# Designing a minibinder against ribosomal protein uL30

The target, large ribosomal subunit protein uL30 from Euryarchaeota: MYAVIRMRGPVNVRGSIEDTLKMLRLHKINHCVILGDNPHNTGMIQKVKDYVAYGTIDTDTLSQMLKNRGMLEGGARLTDSYITDNTGFGSIDAFAEAVSEGNATLKDVPKLKPVLRLHPPRKGHAGMKRTTQQGGVLGNHGDDIKVLLNKMR

The starting design, an 89-residue minibinder: MSYEEILEEFRRELERLLREFEREYRRASLFEREDVADRFREKYAEIYRRFRKMLPPDDEELLETFENIMYEILRRMYKHIREEQALAQ

The site spans helices and loops from target T84 to P110. Binder helix 2 faces target K107, D108 and the T84 to G88 stretch, while helix 3 lies against target G88, F89 and residues from A98 to D108. Every structure and binding outcome here is a computer prediction, not an experimental measurement. Each round makes swaps in the working design, the best one so far.

## Helix 2 side chains

Q: What happens when Y44L and Y48F are made together on helix 2?

A: The pair is computed to be highly unfavorable. Binder Y44 hydrogen-bonds to target D108, and Y48 to the backbone of target T84 and T87. Neither replacement has a hydroxyl, and the variant has no reliable placement, but the loss cannot be assigned to either swap.

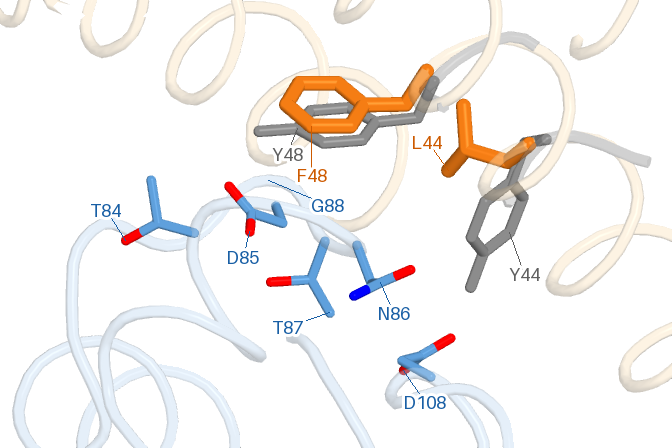
Y44L and Y48F are overlaid on the earlier pose, with old side chains gray, new ones orange, and target T84 to G88 and D108 blue. Here and below, any dashes link polar atoms that lie close in one sampled model; the text counts only contacts that most of the models share.

Q: How do D38L and R52K, also on helix 2, fare?

A: They underperform badly in silico, leaving the pose uncertain. Binder D38 forms a salt bridge with target K107, whereas R52 only grazes target T84 and D85. Losing the acid seems the likelier cause, though this round does not isolate it.

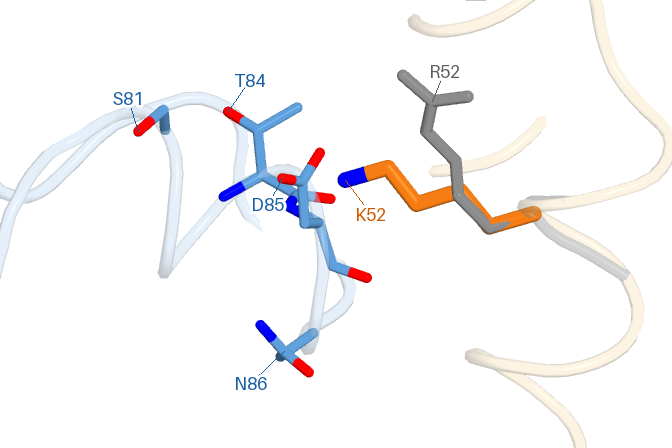
R52K is laid onto the earlier pose near target T84, D85 and N86.

## Around target G88 and D108

Q: What follows from E67I with Y78S on helix 3?

A: The result is strongly unfavorable by computation, with no dependable complex. Binder E67 rests on target G88, while Y78 covers target N103 to T105 and D108, hydrogen-bonding to T105 and D108. Serine probably cannot span that surface, although E67I may contribute.

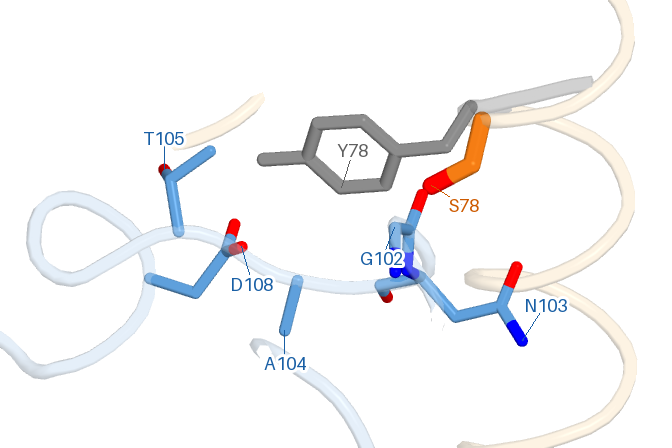
Y78S is overlaid on the earlier pose beside target N103, T105 and D108.

Q: What does Y44S do alone on helix 2?

A: It outperforms the start in silico and becomes the working design. Binder Y44 leans on and hydrogen-bonds to target D108, but S44 makes no lasting contact, and binder Y71 leaves target A98. These losses do not explain the gain, but they suggest the tyrosine at 44 is dispensable.

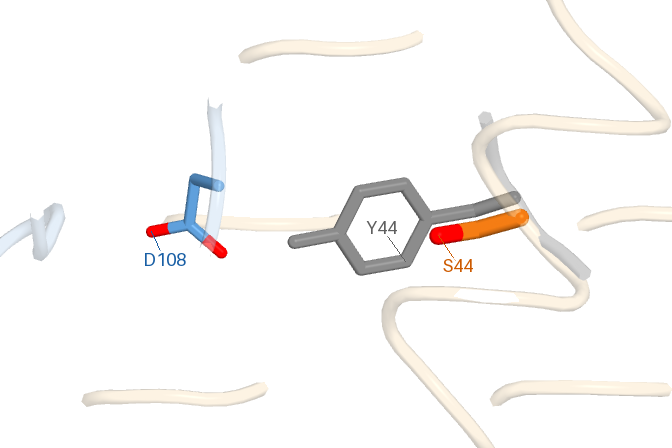
Y44S is shown with target D108.

Q: How does helix 3 take R75H together with Y78R?

A: The variant heavily underperforms the working design in silico. Binder R75 lies against target N103 and Y78 hydrogen-bonds to target T105 and D108, but after the swaps no trustworthy pose emerges. Arginine could pair with an aspartate, yet may be a poor substitute for a flat ring. Either swap could be responsible.

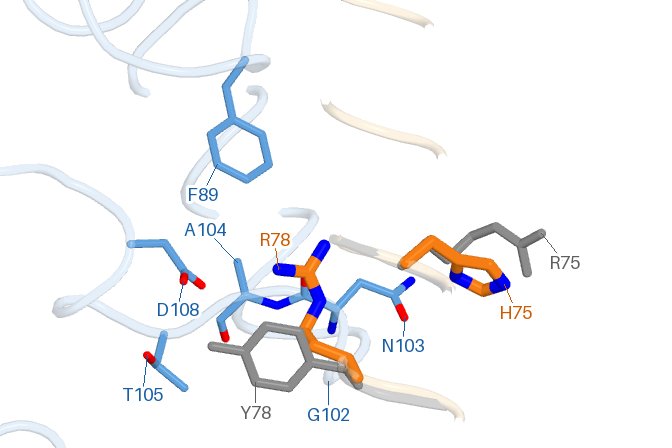
R75H and Y78R are set on the earlier pose near target N103, T105 and D108.

## The target's T84 to G88 stretch

Q: What is the effect of R49Y on helix 2?

A: It is computed to be very unfavorable. Binder R49 only brushes target N86 and P110, yet with tyrosine the binder cannot be placed reliably. Such light contacts do not explain the loss, though a rigid ring may fit poorly here.

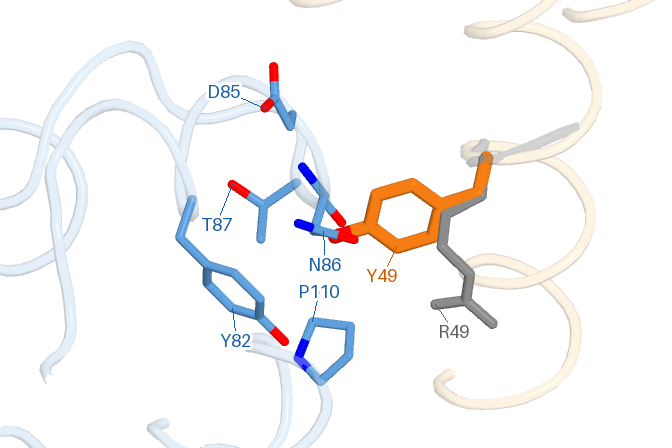
R49Y is overlaid on the earlier pose near target N86 and P110.

Q: How does E67Y on helix 3 compare?

A: In silico it underperforms by a wide margin. Binder E67 sits against target G88, and tyrosine keeps that contact while also reaching target T84. The added contact leaves the loss unexplained; bulk beside the loop may be the difficulty.

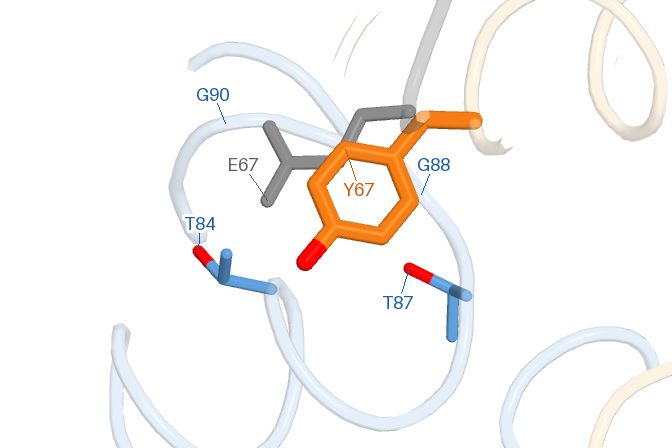
E67Y appears with target T84, T87, G88 and G90.

## The charged pair, target K107 and D108

Q: What comes of E34D with D38H on helix 2?

A: Computation finds the pair strongly unfavorable, and the pose becomes doubtful. Binder E34 and D38 each form a salt bridge with target K107. Shortening one acid and removing the other plausibly leaves that lysine poorly paired, though their effects cannot be separated.

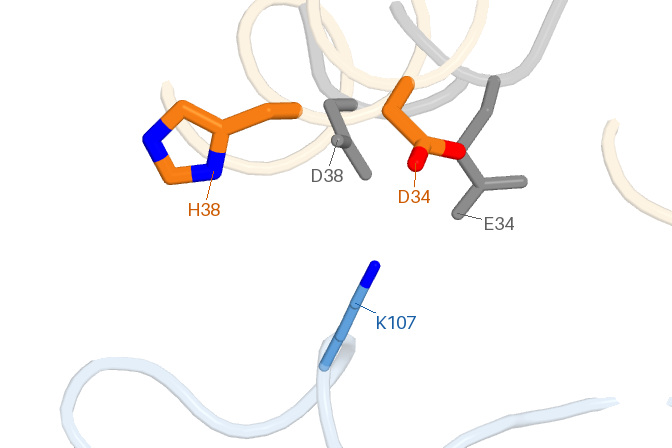
E34D and D38H are shown with target K107.

Q: What if R41E reverses a charge on helix 2?

A: The swap underperforms severely in silico. Binder R41 lies against target K107, despite their like charges, and forms a salt bridge with target D108. Glutamate yields no settled pose, suggesting that pairing with the aspartate matters more than avoiding the lysine.

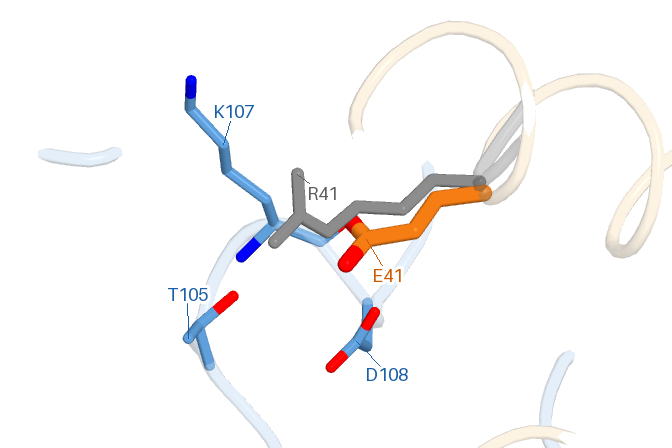
R41E is laid onto the earlier pose beside target K107 and D108.

Q: How do the aromatic swaps R41W and R52F fare on helix 2?

A: Together they are computed to be highly unfavorable, without a credible placement. Tryptophan cannot keep binder R41's salt bridge to target D108, while R52 merely skims target D85. Position 41 is thus the likelier cause, but is not isolated here.

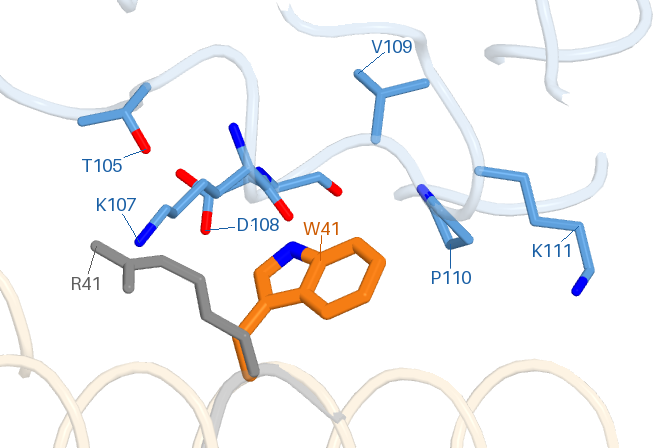
R41W is overlaid on the earlier pose near target K107, D108 and P110.

## Target N103 through P110

Q: What does R75H do alone on helix 3?

A: It underperforms the working design in silico. Binder R75 rests along target N103, whereas histidine hydrogen-bonds to it. The new bond apparently does not make up for the packing of a long, positive side chain.

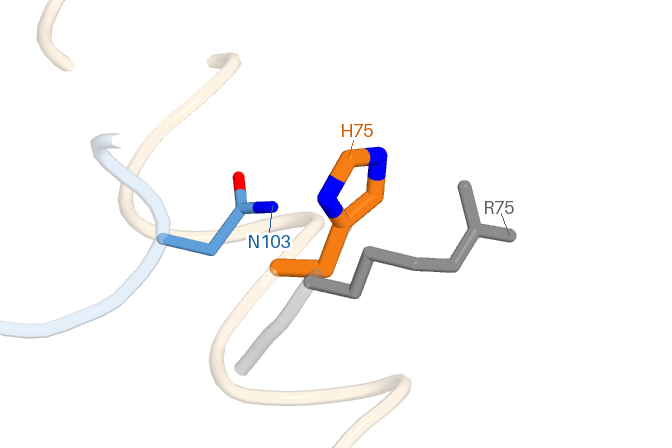
R75H is shown beside target N103.

Q: What happens when A45S accompanies R41E on helix 2?

A: The computed outcome is very unfavorable, with no reliable pose. Binder A45 scarcely reaches target P110, and replacing R41 removes the partner of target D108. R41E alone already causes a large loss, and serine does not rescue it.

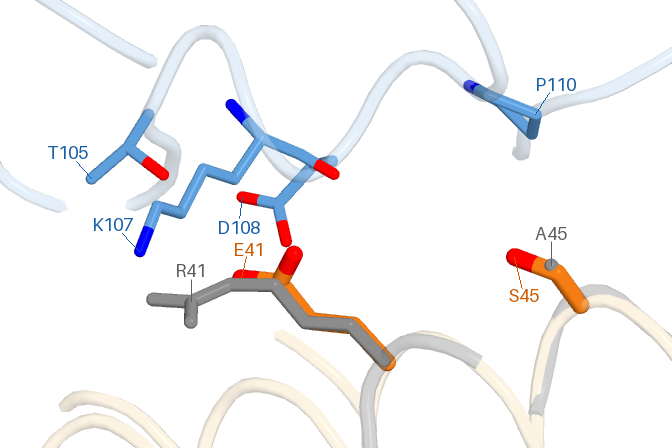
R41E and A45S are set on the earlier pose near target K107, D108 and P110.

## Both helices and the target's G88 loop

Q: Where does Y48R on helix 2 leave the design?

A: It is computed to be unfavorable. Binder Y48 covers target N86 to G88 and hydrogen-bonds to the T84 and T87 backbone; arginine bonds to the D85 and T87 backbone but rests only on T87. Binder M70 loses target G88, while binder Q89 meets target P39. A long, charged side chain may suit this spot poorly.

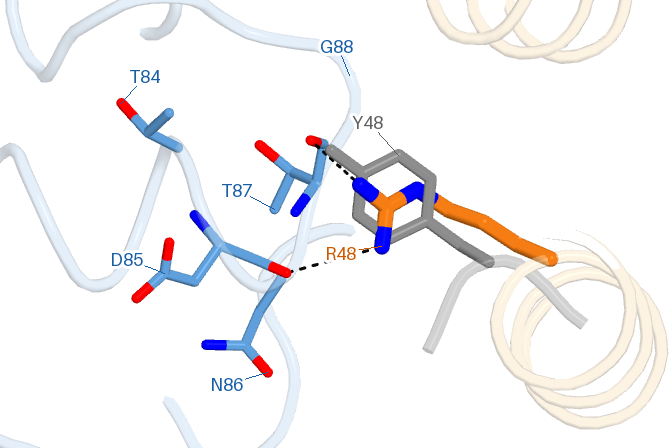
Y48R appears with target T84 to G88.

Q: What results from M70A with R75K on helix 3?

A: The pair outperforms in silico, and both swaps join Y44S in the working design. Binder M70 presses on target G88, which alanine hardly reaches. K75 keeps arginine's contact with target N103, and binder Y71 regains target A98. Less bulk may let the helix settle, but neither swap can be credited alone.

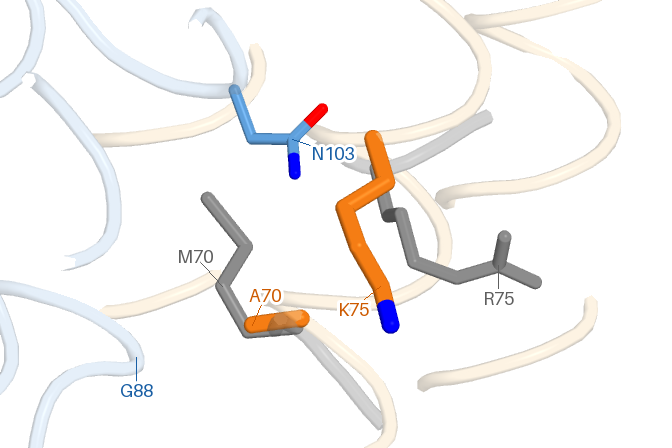
M70A and R75K are shown with target G88 and N103.

Q: How does R49K on helix 2 compare?

A: It is computed to be about neutral, so R49 stays. Arginine grazes target N86, and lysine hydrogen-bonds to it without evident benefit. Either flexible, positive side chain seems acceptable.

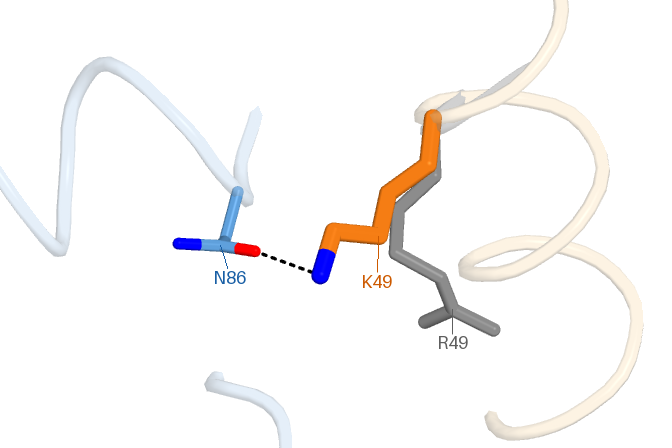
R49K is drawn beside target N86.

Q: And R49H at the same position?

A: Histidine underperforms sharply in silico. The faint contact of binder R49 with target N86 gives way to an uncertain pose. Alongside tyrosine and lysine, this suggests a preference for flexibility or positive charge over a ring.

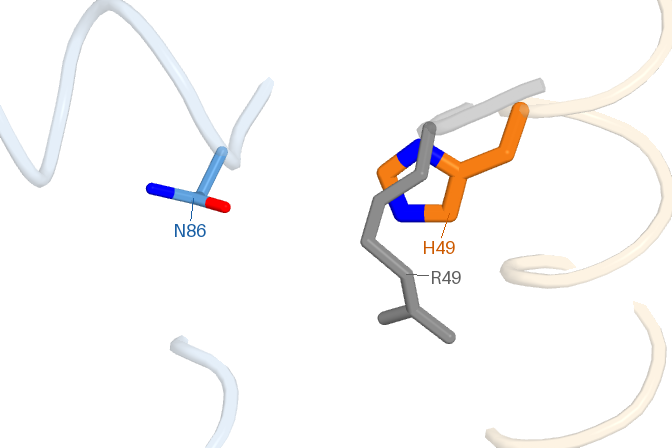
R49H is drawn beside target N86.

Q: What is the effect of Y48V on helix 2?

A: It greatly outperforms in silico and enters the working design. Valine gives up tyrosine's hydrogen bonds to the target backbone and sits on target T87 alone. Meanwhile binder R49 settles on target N86, E67 reaches target F89, and Y71 hydrogen-bonds to target E101. A compact nonpolar side chain may seat both helices better than tyrosine or arginine does.

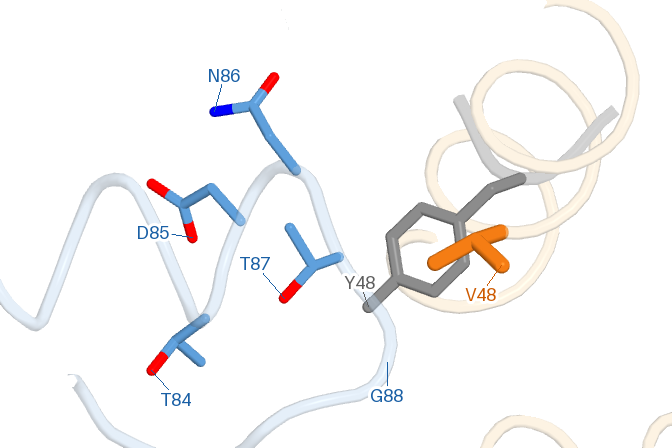
Y48V appears with target T84 to G88.

Q: What does E67Q do on helix 3?

A: It roughly ties the working design in silico, and E67 is kept. Both side chains lie against target G88 and F89. Binder R52 gains a salt bridge to target D85, while L74 loses target A104. Since glutamine is tolerated and tyrosine is not, shape probably matters more than charge here.

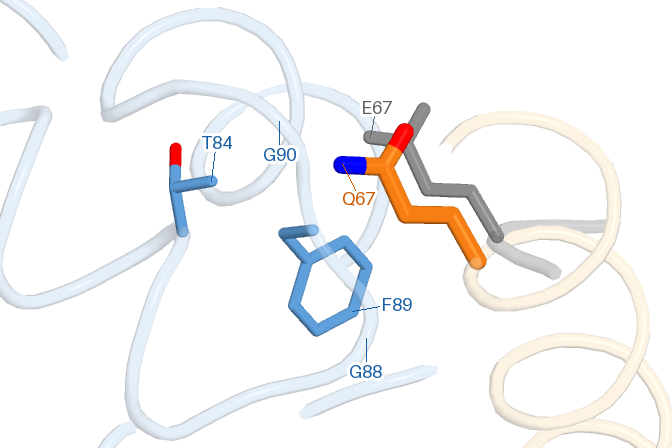
E67Q is shown with target T84, G88, F89 and G90.

## The whole interface

The best design overall carries Y44S, Y48V, M70A and R75K: MSYEEILEEFRRELERLLREFEREYRRASLFEREDVADRFREKSAEIVRRFRKMLPPDDEELLETFENIAYEILKRMYKHIREEQALAQ

It far outperforms the start in silico, and its interface is predicted with confidence.

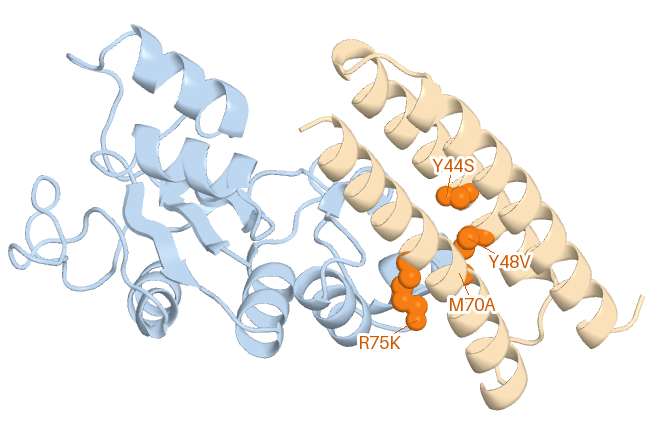
The final complex shows the target in pale blue and the binder in pale orange, with Y44S, Y48V, M70A and R75K as orange spheres.

On helix 2, the predictions favor arginine at 41 for target D108 and acids at 34 and 38 for target K107. On helix 3, they favor tyrosine at 78, spread over target N103 to T105 and D108. The evidence for those acids and that tyrosine comes only from paired swaps. Binder Y71 and L74 cover target F89, and R82 hydrogen-bonds to the target G102 backbone, though no round tests them.

Near the target's G88 loop, the predictions favor compact valine at binder position 48, arginine or lysine at 49, and glutamate or glutamine at 67. They also favor serine at 44, and alanine at 70 together with lysine at 75. They disfavor an acid at 41, arginine at 48, rings at 49 or 67, and histidine at 75, even where such a swap brings a new contact.